The target was a sulfurylase from Myxococcota, possibly a single domain of the protein.

Target sequence: MTASDADPYDLPPRVLAEVYDHARAEYPNECCGYLIGDGDDVEVVRCTNRQDELHATDPETFPRTARTAYQIAGRELLALVRSFDSDRPATIIYHSHPDVGAYFSEEDTRAALAAGYPVAYLVVDVRADRVAGAVLFVREGNRYVERRRFGPPPSA

Starting nanobody (VHH), numbered sequentially along the chain like the target: QVQLQESGGGLVQAGESLRLSCAASGGTLSRYSMGWFRQAPGKEREFVASIIWSSGNTYAMDFVKGRFTISRDNSKNTLYLQMNSLKPEDTAVYYCAASPVAIIPRFPDDYEYWGQGTQVTVSS

This is the structural model for those sequences.
């Protein structure tokens, strides 16, 4: 008997399907959200990507748009942060990368380190006509490293 | 449970300076960002400036650039807004706010805790 049979990052297919649906629905913009709970109790919380609002109000400080960045903000952000002290904490933040692959960029790393949330990050590789898969990254020192890889959705 | 209390507002002439203070109690600010907002009569509450408490990194809107400086005193748990070269259009209620996030929280609904506000009136 070992704890290795209970991988906390072994996501149910229904959870991946919902995250993938969200990524497709927002294409060509990045989607974002988070996962709460564990095991069979994992739920997806979709968030609104508010990056275009930031860009519109202050393009010098926020030159990126929702096509290349995401921003969880407002009540959704407060709920995320409040969850960490709850009995159903967020454990994964997800976002999508339209047309560029599921990697954890220097910008993603800088934002994740600055935020300091106790979460892993799931990045979805979304293209115009499909989701190509996703990669989960975990913090290791001052980096985020690949922990788990997920394939594309089953063919419809 | 952070509680915020602004002070230092008042009536001043155009071109003068004021320093606003915001004393925080009920918690440690080390994981917070803090900010100043203002609301003129008939207008929406607007973001002025913020500071990430731990790093001291600051952000300010263009309309106050070079005139307003946000700062903090960690030992007094106090946020400051130094306002120089005041103009009549700076007339507003100024609010101190705190957010549990370590990014630039620009939206009012990013902020969990709010002070009651302090009136700044700049006459011609």
């Amino acid at each position: 008997m070992t704890a290795s049979d209970a991988d906390p990052y072994d996501l149910p297919p229904r959870v991946l399907a919902e995250v993938y649906d969200h990524a497709r629905a927002e294409y060509p913009n990045e989607c974002c959200g988070y996962l709460i709970g564990d095991g069979d109790d994992v739920e997806v919380v979709r968030c609104t990507n508010r990056q275009d609002e930031l860009h519109a109000t202050d393009p010098e400080t926020f030159p990126r748009t929702a096509r290349t960045a995401y921003q969880i903000a407002g009540r959704e952000l407060l709920a995320l942060v409040r969850s960490f002290d709850s009995d159903r904490p967020a454990t994964i933040i997800y976002h999508s990368h339209p047309d560029v692959g599921a990697y954890f960029s220097e910008e993603d790393t800088r934002a994740a380190l600055a935020a300091g949330y106790p979460v892993a990050y799931l990045v979805v590789d979304v293209r115009a006509d499909r989701v190509a898969g996703a990669v989960l990254f975990v913090r290791e020192g001052n980096r985020y490293v690949e922990r788990r890889r997920f394939g594309p959705p089953p063919s419809a | 449970q952070v509680q915020l209390q602004e002070s230092g507002g008042g009536l001043v002439q155009a071109g003068e300076s004021l320093r606003l203070s915001c004393a925080a109690s009920g918690g440690t600010l080390s994981r917070y960002s803090m900010g100043w907002f203002r609301q003129a009569p008939g207008k929406e509450r607007e973001f002025v400036a913020s500071i990430i408490w731990s790093s001291g990194n600051t952000y300010a809107m263009d309309f106050v650039k070079g005139r307003f400086t946000i700062s903090r005193d960690n030992s007094k748990n106090t946020l400051y807004l130094q306002m120089n070269s005041l103009k009549p259009e700076d007339t507003a209620v100024y609010y101190c706010a705190a957010s549990p996030v370590a990014i630039i929280p620009r939206f009012p609904d990013d902020y969990e805790y709010w002070g009651q506000g302090t009136q700044v009136t700049v006459s011609s």

All structures and binding effects described here were computed, not measured.

Round 1 tested F107K in the binder's CDR3, where Phe107 lay against the target's Arg50, Glu53, Leu54 and Ala73. Predicted affinity was far lower, and the variant could not be placed reliably. Lysine probably lacked the broad nonpolar face this patch needed, and its charge may have been repelled by Arg50.

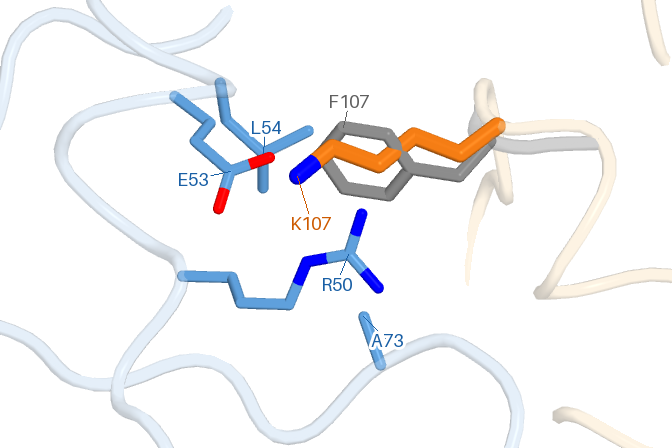
F107K laid onto the earlier pose beside target Arg50, Glu53, Leu54 and Ala73, with the old side chain gray, the new one orange and target residues blue. Throughout, dashed lines are the polar contacts of just the one model drawn; the description keeps to bonds found in a majority of the models.

Round 2 made I104L/F107Y, changing the same ring and a CDR3 isoleucine with no steady target contact. The modelled interaction became much weaker, with no dependable pose. Tyrosine's hydroxyl may have fitted poorly, though Leu104 could also have disturbed the loop.

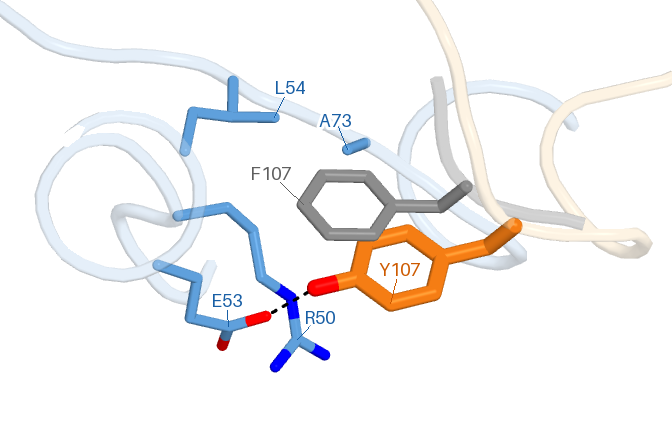
F107Y with target Arg50, Glu53, Leu54 and Ala73.

In round 3, R106T replaced a CDR3 arginine that rested on target Leu54 and Phe62 and formed a salt bridge with Asp58. Predicted affinity rose, and this became the working design. Thr106 only grazed Leu54, but binder Tyr59 gained contact with Phe62. The shorter side chain may have made room for that ring, outweighing the lost salt bridge.

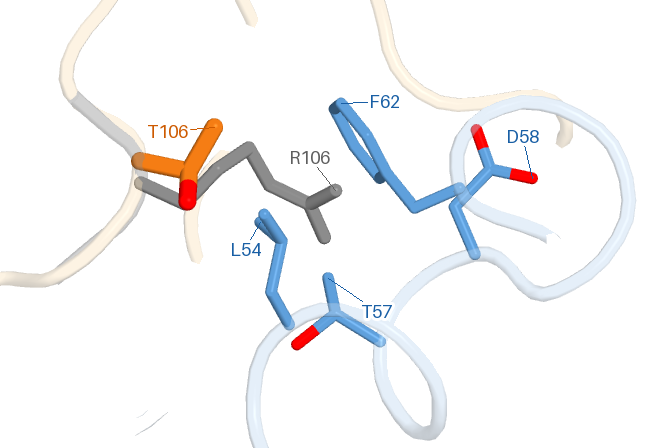
R106T with target Leu54, Thr57, Asp58 and Phe62.

Round 4 combined V101I/F107D. In CDR3, Val101 touched target Leu77 and Val81, while Phe107 held its original patch. The modelled interaction weakened sharply, leaving the pose uncertain. A small acid near target Glu53 was a plausible cause, but the bulkier Ile101 was not tested separately.

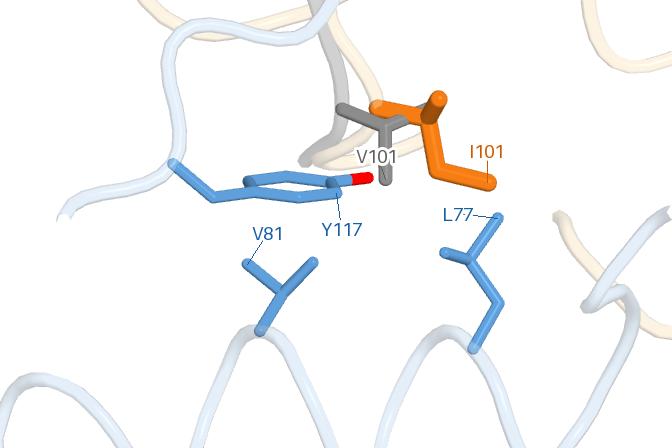
V101I laid onto the earlier pose, with target Leu77, Val81 and Tyr117.

P100M/D110L followed in round 5, also in CDR3. Pro100 sat against target Leu78, and Asp110 hydrogen-bonded to the backbone of target Gly74. Predicted affinity fell steeply, and no trustworthy complex emerged. Leucine's side chain could not make that bond, and methionine may have loosened the loop.

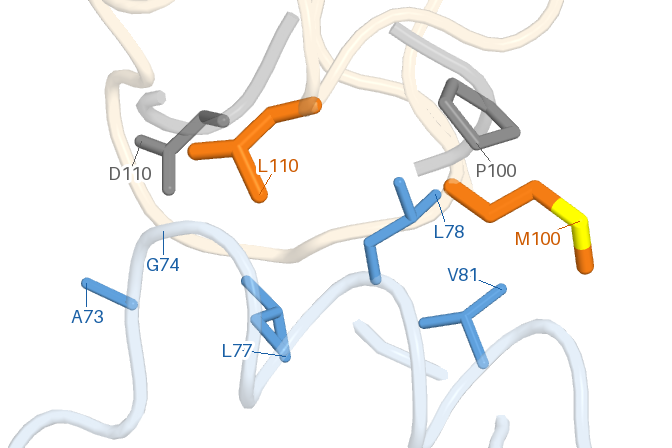
P100M/D110L with target Ala73, Gly74, Leu77, Leu78 and Val81.

Round 6 tried I103G/F107I, replacing the ring and a CDR3 isoleucine that touched target Ala115. The result was a much weaker modelled interaction without a settled pose. Branched Ile107 may have been a poor substitute for a flat ring, while Gly103 removed a side chain and added flexibility.

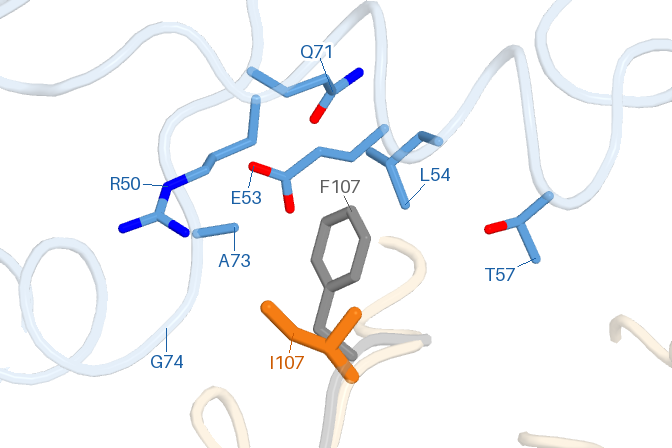
F107I with target Arg50, Glu53, Leu54 and Ala73.

Round 7 introduced T106K/E112F. Thr106 brushed target Leu54, and Glu112, in CDR3, formed a salt bridge with target Arg82. Predicted affinity was far lower. Lys106 reached Leu54 and Phe62 and paired with Asp58, Phe112 lay on target Gly74, Arg75 and Leu78, and binder Arg31 paired with target Asp85. However, the Arg82 bridge disappeared, binder Met61 left target Thr57, and binder Asp109 came away from Gly74. The new contacts apparently could not offset these losses.

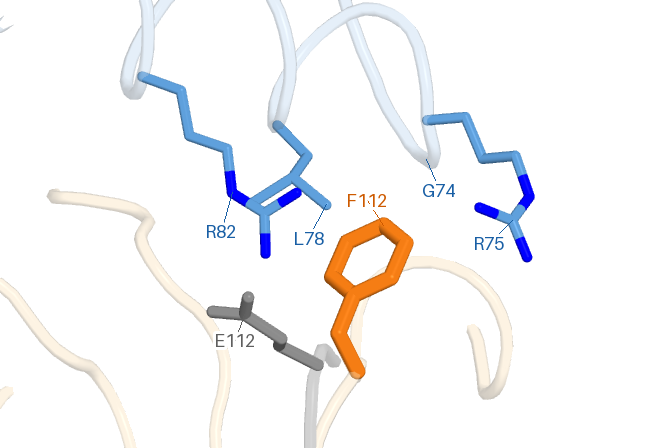
E112F with target Gly74, Arg75, Leu78 and Arg82.

In round 8, P100L/D109S altered the proline beside target Leu78 and a CDR3 aspartate that bridged to target Arg50 and touched Gly74. The modelled interaction got much weaker, and the binder's placement was unreliable. Serine could not supply the charge for Arg50, but either replacement might have been responsible.

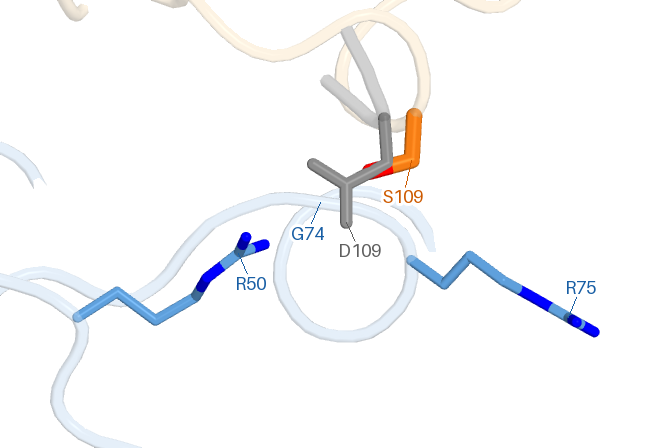
D109S with target Arg50, Gly74 and Arg75.

Round 9 took P100L alone, again removing the proline next to target Leu78. Predicted affinity dropped a long way. Leu100 only skimmed target Val81 and Arg82, although binder Tyr59 gained contact with target Asp58. Proline's rigid backbone probably helped shape CDR3, and its loss could have been enough to explain round 8.

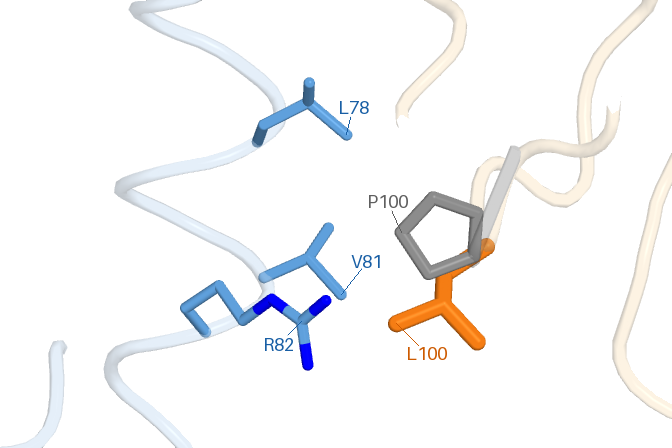
P100L with target Leu78, Val81 and Arg82.

Round 10 paired I52T/T106R. Ile52, in CDR2, had no steady target contact, and Thr106 lightly touched target Leu54. The modelled interaction was weaker. Thr52 also stayed clear of the target, while Arg106 regained Leu54 and Phe62 without the salt bridge. This agreed with round 3 in suggesting that a long cation suited the site poorly, though Thr52 may have contributed.

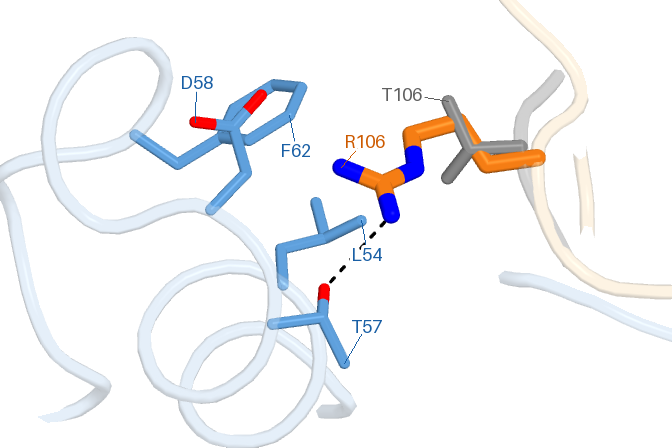
T106R with target Leu54, Thr57, Asp58 and Phe62.

Round 11 made Y59N/D110A. Tyr59, in CDR2, hydrogen-bonded to target Asp58 and leaned on Thr61 and Phe62, while Asp110 bonded to the target's Gly74 backbone. Much lower predicted affinity followed. Asn59 made just a hydrogen bond to Thr61, and Ala110 merely rested against Gly74. Losing the aromatic surface, the original hydrogen bonds or both probably accounted for the decline.

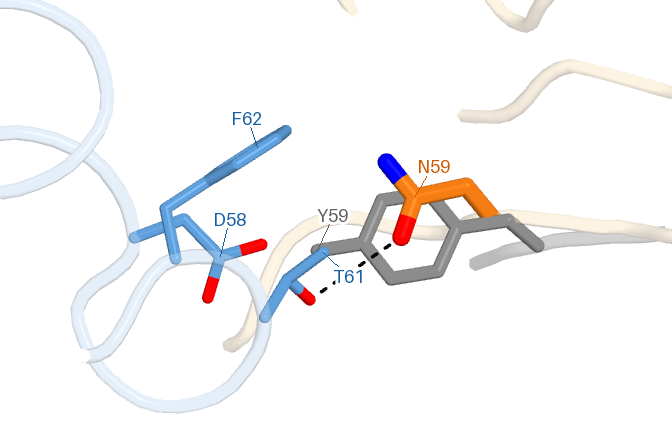
Y59N with target Asp58, Thr61 and Phe62.

In round 12, Y113T changed a CDR3 tyrosine that had no lasting target contact. Predicted affinity was essentially unchanged, and the replacement was not kept. Threonine made no steady contact either, suggesting that this position lay outside the interface.

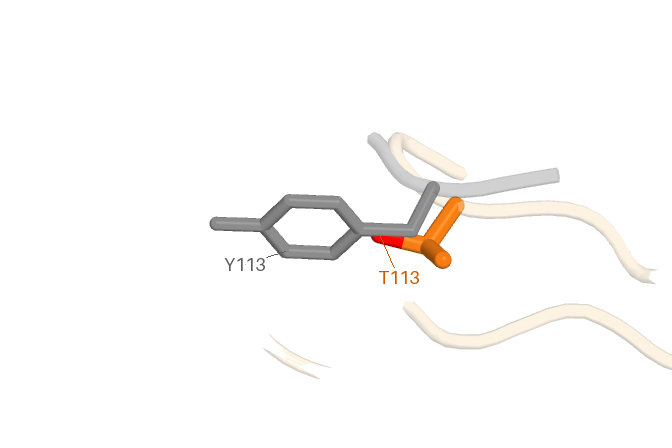
Y113T, with no target residue close enough to be drawn.

Round 13 tested I52A/F107K, shortening the noncontacting Ile52 and replacing the ring on target Arg50, Glu53, Leu54 and Ala73. The modelled interaction weakened greatly, with no credible pose. Since F107K alone had done likewise in round 1, lysine was the likely cause.

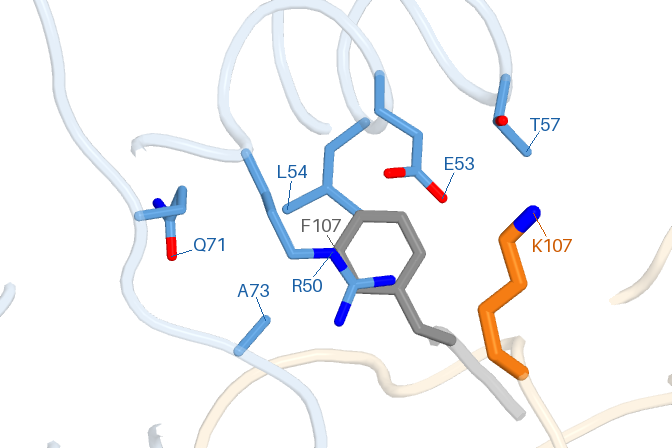
F107K with target Arg50, Glu53, Leu54 and Ala73.

Round 14 brought T106I/E112D, at the threonine grazing target Leu54 and the glutamate paired with target Arg82. The modelled interaction got stronger, and both replacements entered the working design. Ile106 nestled against target Leu54 and Thr57, while Asp112 kept the salt bridge and also touched target Leu78. Extra nonpolar surface and a shorter acid could each have made the fit snugger.

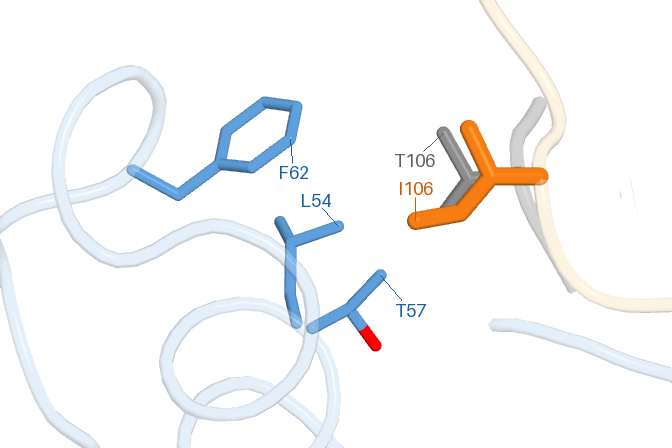
T106I with target Leu54, Thr57 and Phe62.

In round 15, P105L/P108E replaced two CDR3 prolines, neither in steady contact with the target. Predicted affinity was higher, and both were carried forward. Leu105 just reached target Leu77, Glu108 made no steady contact, and binder Pro100 lost its contact with target Leu78. These contacts did not explain the gain, which may have come from a change in loop shape.

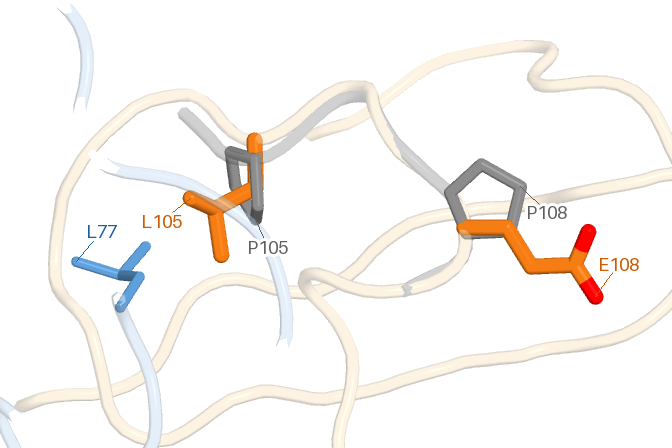
P105L/P108E with target Leu77.

Round 16 tried F107Y/D112E. Phe107 still occupied its patch, and Asp112 touched target Leu78 and paired with Arg82. The modelled interaction became far weaker. Tyr107 hydrogen-bonded to the target's Leu54 backbone but lost Arg50, and Glu112 kept its bridge but lost Leu78. The hydroxyl may have displaced the ring, although the longer acid could have shared the blame.

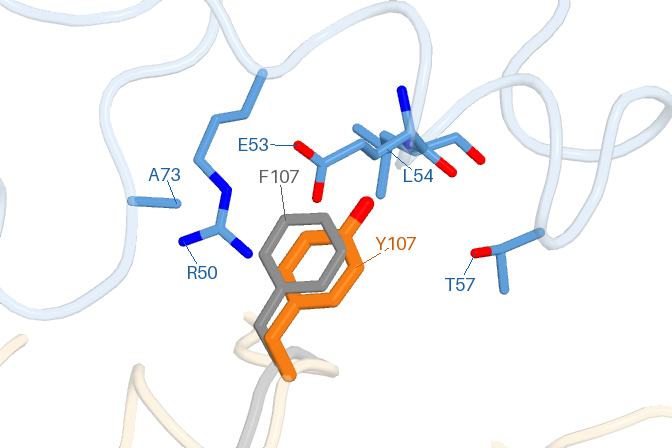
F107Y with target Arg50, Glu53, Leu54, Thr57 and Ala73.

Round 17 combined S54G/F107Y, changing that ring and a CDR2 serine without steady target contact. Predicted affinity was much lower. Binder Gly54 remained out of contact. Tyr107 kept target Arg50, Glu53 and Ala73 but traded its packing against Leu54 for a backbone hydrogen bond. Tyrosine was never tested alone, yet its poor showing with different partners suggested that the hydroxyl did not suit this patch.

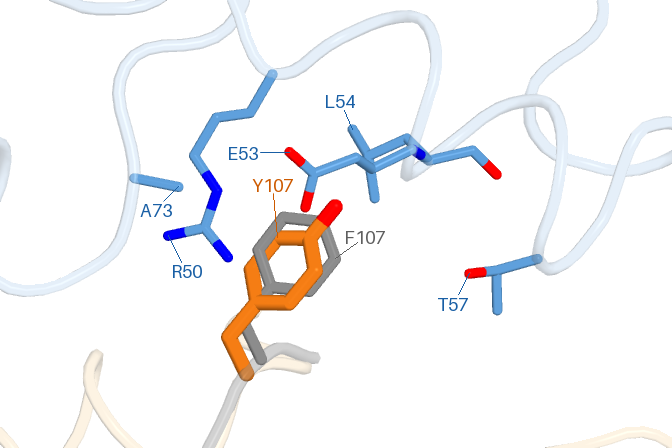
F107Y with target Arg50, Glu53, Leu54, Thr57 and Ala73.

The best design overall came from round 15 and differed from the start by P105L/R106I/P108E/E112D. Its predicted affinity was far higher, and its interface was modelled with confidence.

Final sequence: QVQLQESGGGLVQAGESLRLSCAASGGTLSRYSMGWFRQAPGKEREFVASIIWSSGNTYAMDFVKGRFTISRDNSKNTLYLQMNSLKPEDTAVYYCAASPVAIILIFEDDYDYWGQGTQVTVSS

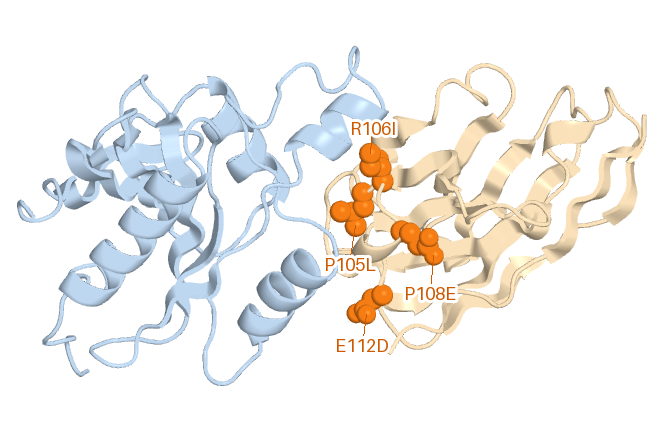
The final complex, with the target pale blue, the binder pale orange and side chains that differ from the start as orange spheres.

The predictions favored an interface carried mainly by CDR3, with binder Phe107 against target Arg50, Glu53, Leu54 and Ala73. Beside it, they favored a compact side chain at binder position 106, with isoleucine against target Leu54 and Thr57 in the best design, and room for binder Tyr59 to meet target Asp58, Thr61 and Phe62. Nonpolar binder residues covered other sites: Val101 on target Leu77 and Val81, Ile103 on Ala115, and Met61 on Thr57. Binder aspartates at 109, 110 and 112 engaged the target's Arg50, Gly74 backbone and Arg82, respectively, though their individual worth was not isolated. The predictions also favored keeping binder Pro100, whereas the prolines at 105 and 108 could be replaced together. They argued against charged, aliphatic or hydroxyl-bearing substitutes for Phe107, long cations at 106, and removal of the interface acids, even when a replacement offered new contacts.